# Shaping a minibinder for a Nocardioides DUF732 protein

The starting design is a 64-residue helical minibinder that lays its third helix along the target, a DUF732 domain-containing protein from Nocardioides. Its first helix and a loop add further contacts.

Starting binder: MREAIIKFLEELKEKYKDELPDEALEYIDKLIEGLESGRLKISPRYYPNLAAQIAAIALLRRNQ

Target: MVRSYVAALALLALVTGCSGDEEEPAPAAPTTSASAADPSAIRSGLVALWVGDDDSPEDVETGTCFADALVDATTPDELVEVGILDASYEVVPELTDLTPEGAGLWVDAQFGCSDLVSESGRAQVAATKGKVDRESYETCLRAVVSEEQLREVAESSLLGDLSGDAVVAFSAAQLDCVQQALPRD

This is the structural model for those sequences.
């Protein structure tokens, strides 16, 4: 016996109309346009998003490169559409609604200005309090991960897919390379 | 994105709670607390490294 839930009876007879009682003027529609965007403020916001809590001179320098590359490759309207700017043309404080196209734009700019393997090595040295030999780790990782895989993992991570196949495979490769780069017994 | 990272960290902690040393569990807790409070901002470029950093901490403790 199949149980069918047919709950499609929303045809209320006319109810007393409370609607139309108060039609206050609509708020002024924002007339925001690309000409209202401030490129300097956008670049500054992108640098801030890039560095996060790490404001070292090196990270500010790569962040400036990233911000210039992203702004030069896009228009403000495109950045709003993909979720990097909000409706006021301000850089979002965190990426919450980034689209797949936005992730691609971000990674294109990122890979032109920084090296994901090198940044991975820096992160592993920090996490292991200097026990990982950075050069050995990076050499290992470059040997086992292609540029295509690096792009895929970066884009997947930006879209919040931190448990998907690309990130899992990359994490496994990183861990193998950490083991090779740790001091031996 | 912050919510997705917190969910990932909570799932990682639950999945490996009996295998991770206290130092790794404590690091995960500090990340979650910092993200929930808004005090911690993780650069999006470091998202691919999160799981491996936690695992590397665990590897150091197991070798001792």
């Amino acid at each position: 016996m199949v149980r069918s839930y047919v709950a499609a009876l929303a045809l209320l007879a006319l109810v007393t109309g409370c609607s139309g009682d108060e039609e206050e003027p609509a708020p002024a529609a924002p007339t925001t346009s690309a000409s209202a965007a401030d490129p300097s403020a956008i670049r500054s916001g992108l640098v801030a998003l890039w560095v996060g809590d790490d404001d070292s001179p090196e990270d500010v320098e790569t962040g400036t490169c990233f911000a210039d590359a992203l702004v030069d490759a896009t228009t403000p309207d495109e950045l709003v559409e993909v979720g990097i700017l909000d409706a006021s043309y301000e850089v979002v404080p965190e990426l919450t609604d980034l689209t797949p196209e936005g992730a691609g734009l971000w990674v294109d700019a990122q890979f032109g200005c920084s090296d994901l393997v090198s940044e991975s090595g820096r992160a592993q040295v920090a996490a292991t309090k200097g026990k990982v030999d950075r050069e050995s780790y990076e050499t290992c990782l470059r040997a086992v991960v292609s540029e295509e895989q690096l792009r895929e993992v970066a884009e997947s991570s930006l879209l919040g897919d931190l448990s998907g196949d690309a990130v899992v495979a990359f994490s496994a490769a990183q861990l193998d390379c950490v083991q090779q780069a740790l001091p031996r017994d | 994105m912050r919510e997705a990272i917190i969910k990932f960290l909570e799932e990682l902690k639950e999945k490996y709670k009996d295998e991770l040393p206290d130092e790794a569990l404590e690091y995960i807790d500090k990340l979650i607390e910092g993200l929930e409070s808004g005090r911690l901002k993780i650069s999006p470029r470091y998202y691919p490294n999160l799981a491996a950093q936690i695992a590397a901490i665990a590897l150091l403790r197991r070798n001792q």

The structures here are computed, so every effect on binding is a prediction, not a measurement. Each step edits the current lead, and its edits carry forward only if they improve on it. Edited residues belong to the binder, and their contacts to the target.

## Along the third helix

Would isoleucine in place of Arg45, glutamate in place of Pro48, tyrosine in place of Asn49 and methionine in place of Gln53 disrupt binding? The originals meet the target's Trp50, Asp59 and Glu119, then Ser157 and Phe170, Ser120 and Gln174, and Ala123 and Ala127, respectively.

Yes, predicted binding is badly disrupted. The binder shifts and all four replacements make little or no contact, so no single edit can be blamed.

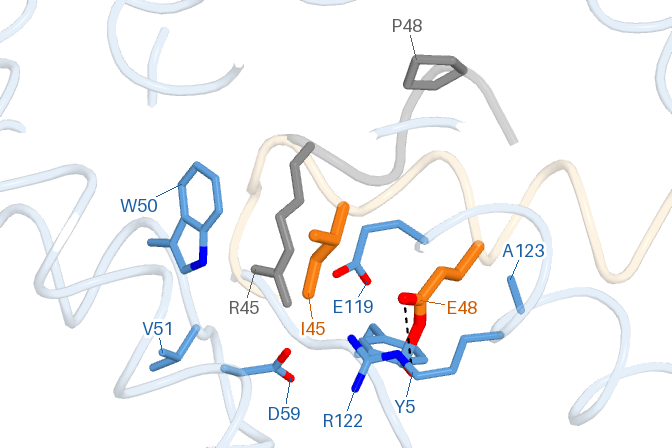
Isoleucine in place of Arg45 and glutamate in place of Pro48 near the target's Trp50, Glu119 and Ala123, with old side chains gray, new ones orange and target residues blue. Each close-up shows one of several predicted models, with close polar atoms joined by dashes; a bond that most other predictions lack is treated as absent in the text.

What is the impact of tyrosine in place of Glu23, histidine in place of Leu40, aspartate in place of Arg45 and serine in place of Ala51? Only Arg45 has substantial contacts, including salt bridges to the target's Asp59 and Glu119.

Predicted binding strength falls sharply. The binder moves, and Asp45 sits near the target's Asp59, where like charges may repel.

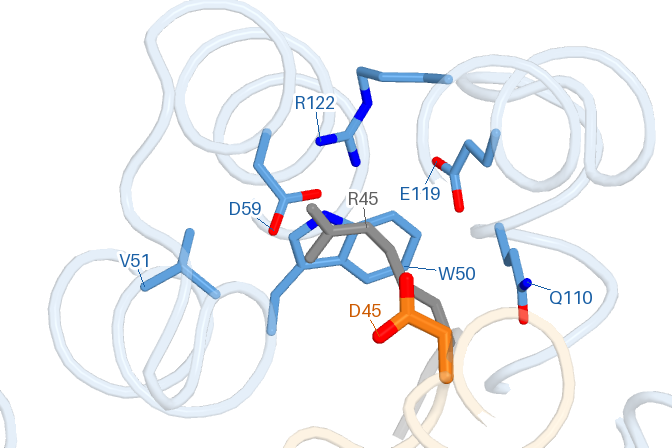
Aspartate in place of Arg45, with the target's Trp50, Asp59 and Glu119.

Is glycine in place of Ala55, which rests against the target's Leu175, a good idea?

It is: predicted affinity rises, and this becomes the current lead. Gly55 only grazes Leu175, but the binder's Ala52 now reaches it, while Gln53 and Leu59 gain packing too. Removing a methyl group probably lets the helix settle closer.

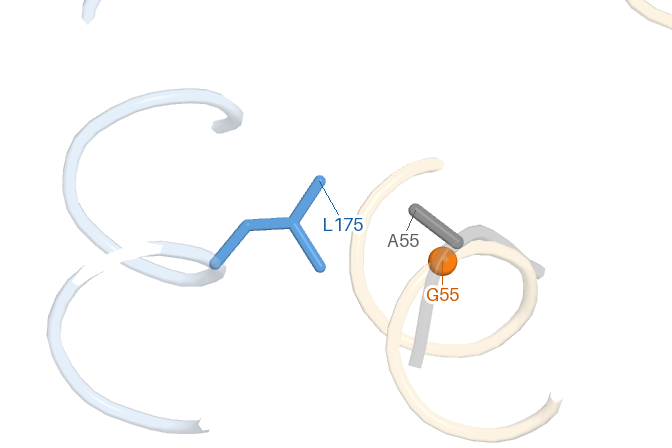
Glycine in place of Ala55 beside the target's Leu175.

Would leucine in place of Asn49 and isoleucine in place of Leu59 disrupt binding? Asn49 hydrogen-bonds to the target's Ser120 and Gln174, and Leu59 lies against Val178 and Gln179.

No, they enhance predicted binding, and both are kept. The binder's Leu49 packs against Glu119, Ser120 and Phe170, and Ile59 against Leu175 and Gln179. Burying nonpolar surface by the phenylalanine ring may outweigh the lost hydrogen bonds, though either edit could be responsible.

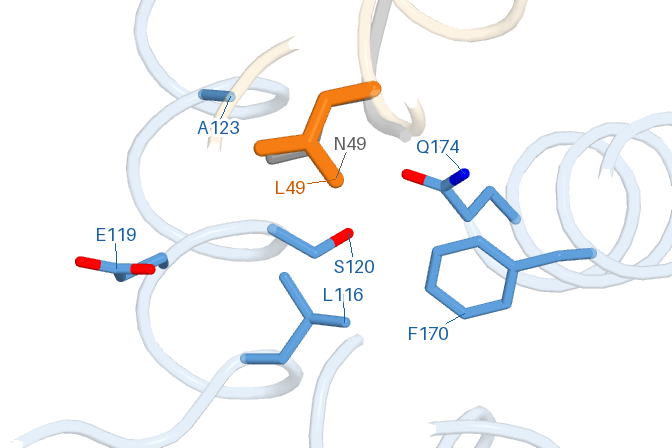
Leucine in place of Asn49 among the target's Glu119, Ser120 and Phe170.

How is binding affected by lysine in place of Glu23, phenylalanine in place of Tyr46, valine in place of Ala51 and glutamate in place of Ala56? In this model, these respectively pair with the target's Lys129, hydrogen-bond to Arg122, brush Ser171 and touch Val178.

Predicted binding strength decreases. Val51 gains packing, but the other three contacts fade and the binder shifts. A charged glutamate plausibly suits the nonpolar Val178 poorly, although it is only one suspect.

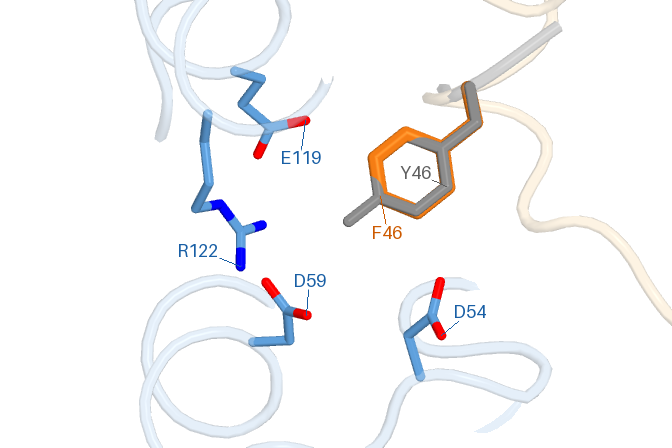
Phenylalanine in place of Tyr46 near the target's Glu119 and Arg122.

## The loop and the helix beyond it

Are arginine in place of Leu40, isoleucine in place of Lys41, histidine in place of Arg45 and leucine in place of Ala52 a good idea? The loop pair sits by the target's Asp53, Arg45 bridges to Asp59 and Glu119, and Ala52 rests on Gln174 and Leu175.

A bad idea: modelled binding drops steeply. Arg40 gains a salt bridge, Ile41 keeps the backbone bonds and His45 hydrogen-bonds to Trp50 and Glu119. However, Leu52 reaches Gln124 while the binder's Gln53 loses its hold on Ala123 and Ala127, so extra bulk may be propping the helix away.

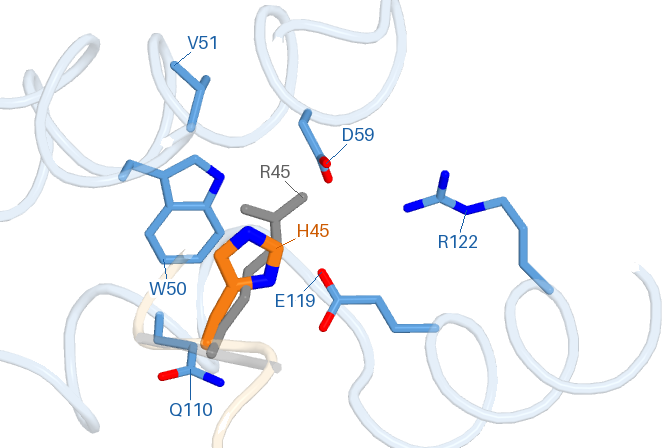
Histidine in place of Arg45, with the target's Trp50, Asp59 and Glu119.

Would serine in place of Arg39 and alanine in place of Gly55 disrupt binding? The old residues only skim the target's Asp53 and Leu175, respectively.

Yes, predicted binding weakens. Ser39 remains peripheral, while Ala55 regains Leu175 and the binder's Ala52 loses it. This mirrors the earlier glycine step, suggesting that the methyl group gets in the way.

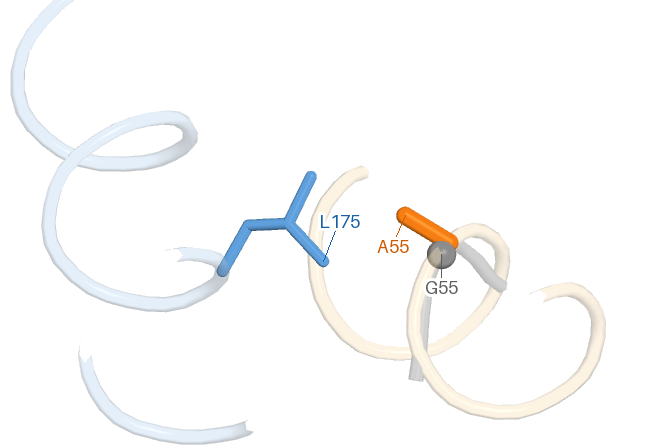
Alanine in place of Gly55 beside the target's Leu175.

What does asparagine in place of Lys41 do? The lysine lies against the target's Gly52 and hydrogen-bonds through its backbone to Asp53.

Predicted binding strength is essentially unaffected. Asn41 keeps these contacts, probably because they depend on the main chain.

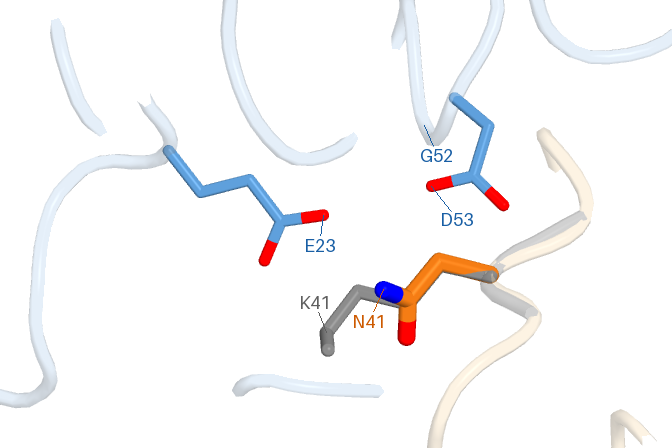
Asparagine in place of Lys41 near the target's Gly52 and Asp53.

## The first helix and both ends of the third

How about isoleucine in place of Ala4, tryptophan in place of Phe8, arginine in place of Lys30 and valine in place of Leu60? Ala4 grazes the target's Gly160 and Leu162, Phe8 touches Leu162, Lys30 has no lasting contact, and Leu60 meets Thr128 and Lys131.

A good idea: predicted affinity rises, and all four join the current lead. Ile4 packs against Gly160, and Trp8 adds a hydrogen bond to the backbone of Leu162, something phenylalanine's ring cannot do. Arg30 stays clear and Val60 keeps the same partners. The first helix may supply the gain, but no edit is tested alone.

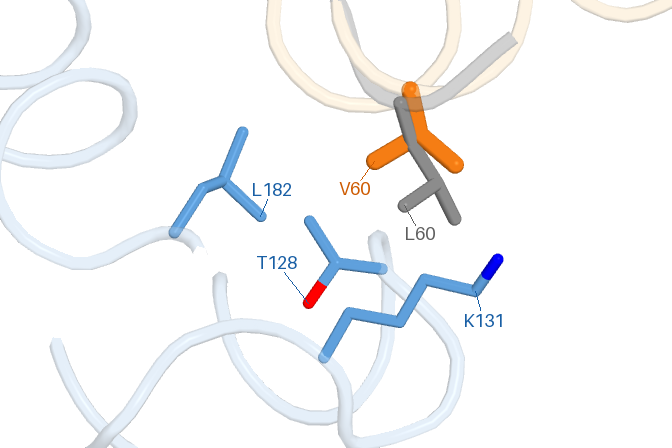
Valine in place of Leu60, with the target's Thr128, Lys131 and Leu182.

Would glycine in place of Pro44 disrupt binding? The proline nestles among the target's Leu49, Leu95 and Trp106.

Yes, severely, in the prediction. Gly44 makes a backbone hydrogen bond to the target's Leu49, but the packing vanishes and the binder shifts. Proline likely both fills this hydrophobic pocket and stiffens the start of the helix.

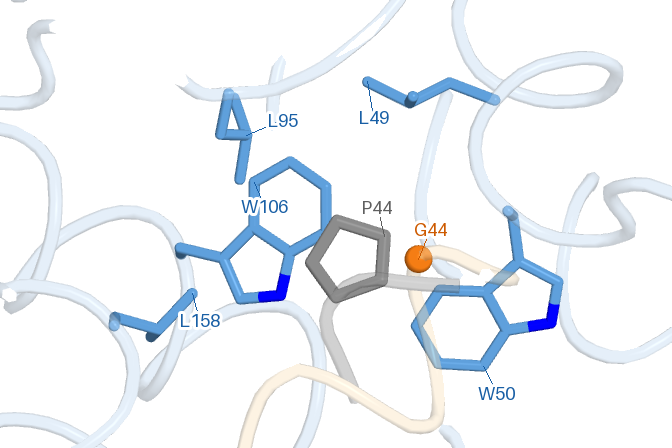
Glycine in place of Pro44 among the target's Leu49, Leu95 and Trp106.

What is the effect of isoleucine in place of Tyr47, which leans on the target's Ser157?

Predicted binding strength hardly changes. Ile47 keeps Ser157 and adds Leu162, so the aromatic ring appears dispensable.

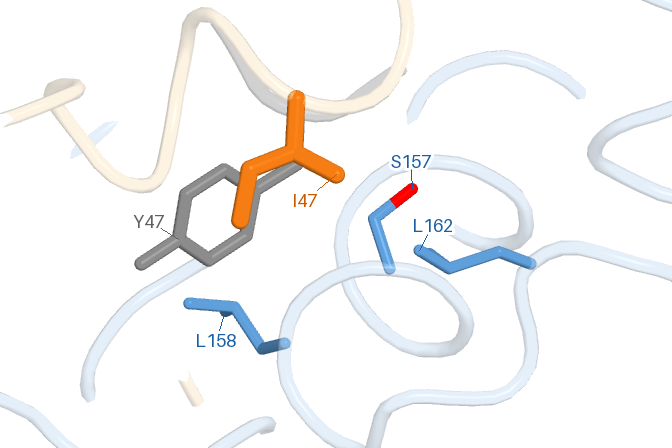
Isoleucine in place of Tyr47 near the target's Ser157 and Leu162.

## Charged contacts and nearby packing

Is glutamine in place of Glu23, which forms a salt bridge with the target's Lys129, a good idea or a bad one?

Neither, really: modelled binding holds steady. Gln23 makes no lasting contact, suggesting that the bridge is worth little, as is common for charge pairs exposed to water.

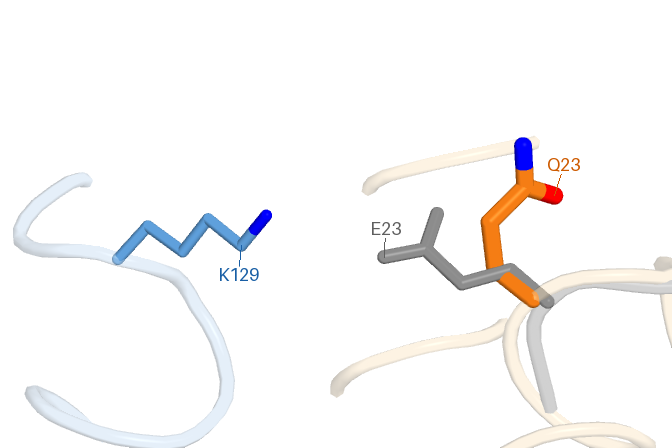
Glutamine in place of Glu23, with the target's Lys129.

Would phenylalanine in place of Leu40 and valine in place of Ala52 disrupt binding? Leu40 brushes the target's Asp53, and Ala52 sits against Gln174 and Leu175.

Yes, predicted binding is much weaker. Phe40 stays marginal, while Val52 adds Gln124 and the binder's Ile57 loses Ala127. As with leucine earlier, crowding at position 52 seems the likelier cause, though neither edit is isolated.

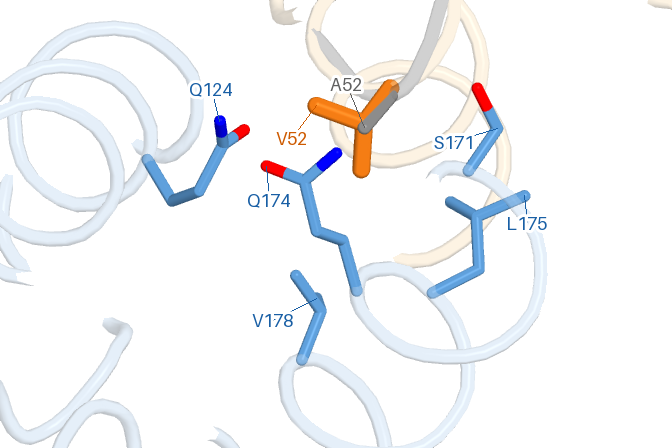
Valine in place of Ala52 among the target's Gln124, Gln174 and Leu175.

What happens with proline in place of Arg45? The arginine packs against the target's Trp50, hydrogen-bonds to its backbone and bridges to Asp59 and Glu119, with the like-charged Arg122 nearby.

Predicted binding strength stays about the same. Pro45 rests on Trp50 and Gln110 without any salt bridge. Proline suits a helix's first turn and avoids repelling Arg122, which may compensate. Losing the bridges alone therefore seems not to explain the earlier setbacks involving this position.

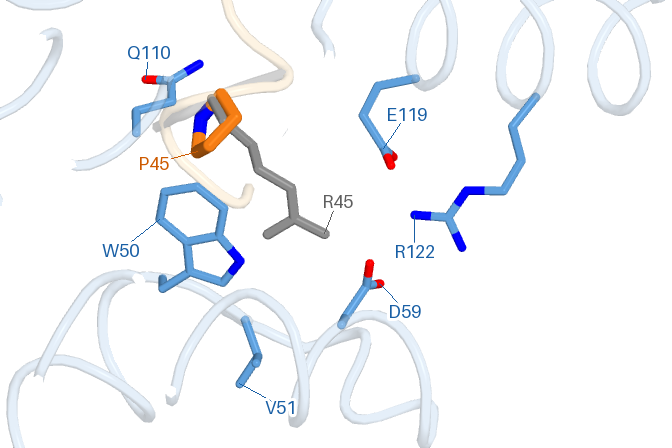
Proline in place of Arg45, with the target's Trp50, Gln110 and Glu119.

Are aspartate in place of Pro44 and valine in place of Ile57 a good idea? Pro44 occupies the pocket formed by the target's Leu49, Leu95 and Trp106, and Ile57 touches Ala127.

No, predicted binding drops. Val57 keeps its contact, while Asp44 touches Leu95 and Leu158 but loses the other two pocket residues. A charge in these greasy surroundings is the probable cost.

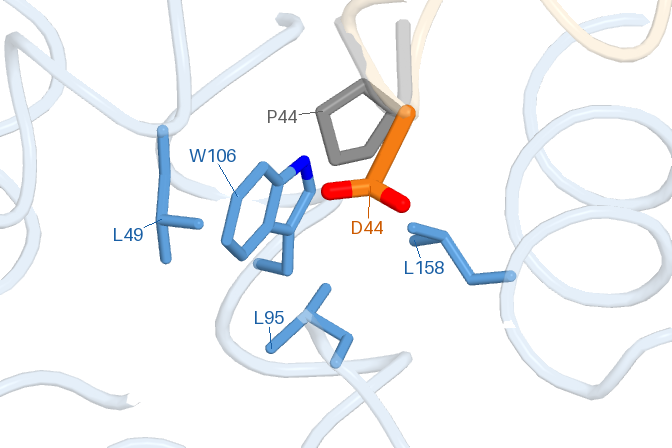
Aspartate in place of Pro44 near the target's Leu95, Trp106 and Leu158.

## Backbone bonds and their neighbors

Would glycine in place of Arg2 and methionine in place of Leu40 disrupt binding? Arg2 bonds through its backbone to the target's Glu94, and Leu40 skims Asp53.

No, predicted binding looks undisturbed. Both contacts persist, so neither original side chain seems essential.

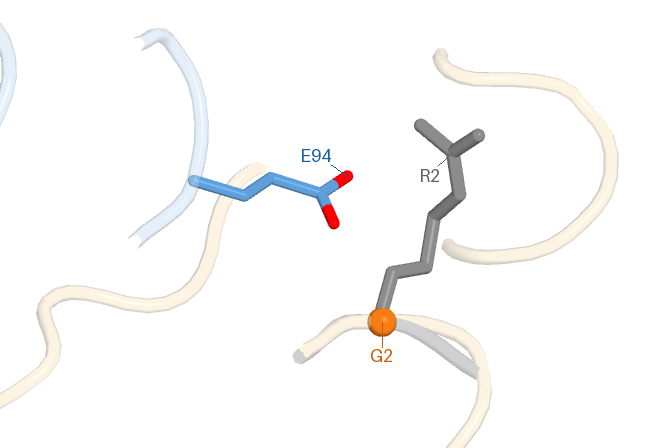
Glycine in place of Arg2 beside the target's Glu94.

What is the impact of asparagine in place of Pro48 and phenylalanine in place of Ile57? Pro48 lies against the target's Val153, Ser157 and Phe170 and makes a backbone bond to Gln174, while Ile57 meets Ala127.

Predicted binding strength is largely unchanged. Asn48 trades Val153 for Leu116 and adds a hydrogen bond to Ser157, while Phe57 and the binder's Gln53 loosen from Ala127. Gains and losses may cancel.

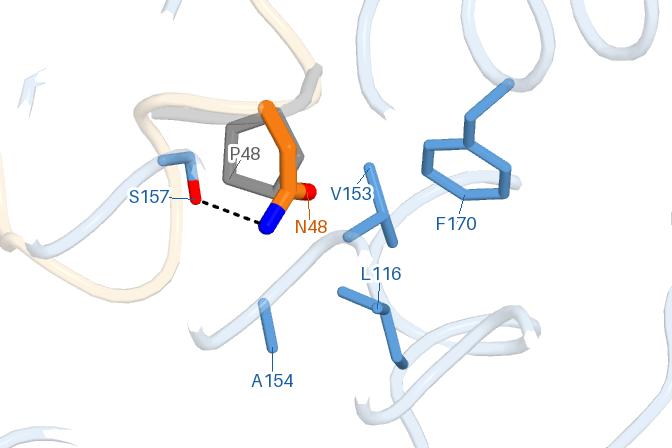
Asparagine in place of Pro48 among the target's Leu116, Ser157 and Phe170.

Is glutamate in place of Lys41, the residue backbone-bonded to the target's Asp53, good or bad for binding?

Neither: predicted binding holds steady. Glu41 keeps the same contacts despite the reversed charge, again pointing to the main chain.

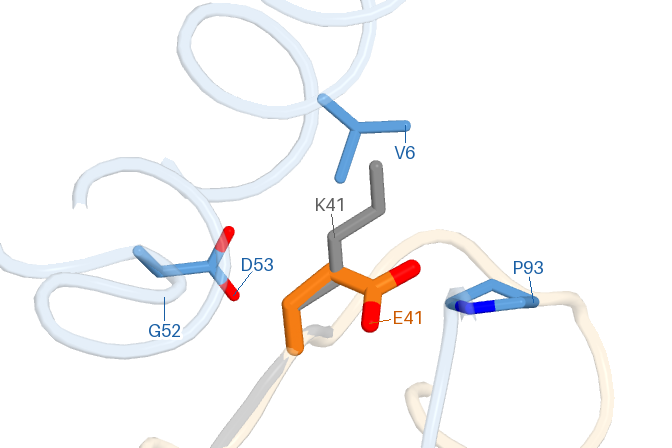
Glutamate in place of Lys41 near the target's Gly52 and Asp53.

## What this target wants

The best design carries Ile4, Trp8, Arg30, Leu49, Gly55, Ile59 and Val60. It is predicted to bind far better than the start, with a confidently modelled interface.

Final binder: MREIIIKWLEELKEKYKDELPDEALEYIDRLIEGLESGRLKISPRYYPLLAAQIGAIAIVRRNQ

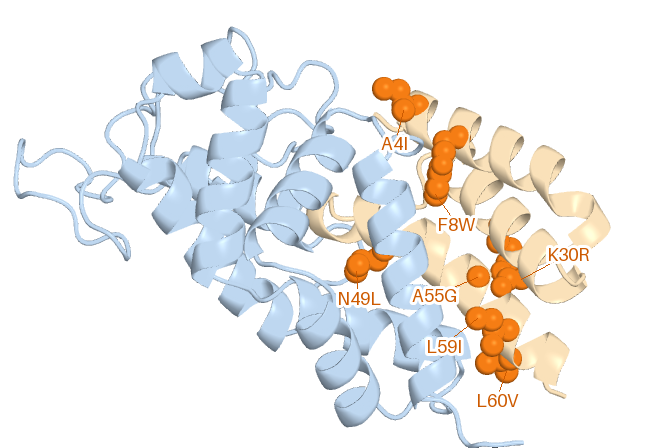
The final complex, with the target pale blue, the binder pale orange and side chains that differ from the start as orange spheres.

The predictions favor a closely seated third helix. They prefer proline at binder position 44, in the pocket of the target's Leu49, Leu95 and Trp106, and small residues facing the target's Leu175: alanine at 52 and glycine at 55. Nonpolar packing from the binder's Leu49 against Phe170, Ile59 against Leu175, and Ile4 and Trp8 against Gly160 and Leu162 also looks favorable, though these edits arrive in groups.

Charge appears to matter less. Binder positions 2 and 41 work through their backbones, 23 can lose its salt bridge, and 45 accepts arginine or proline against the target's Trp50. The models argue against glycine at 44 and, less certainly, against added bulk at 52 or 55 and acidic side chains at 44, 45 or 56.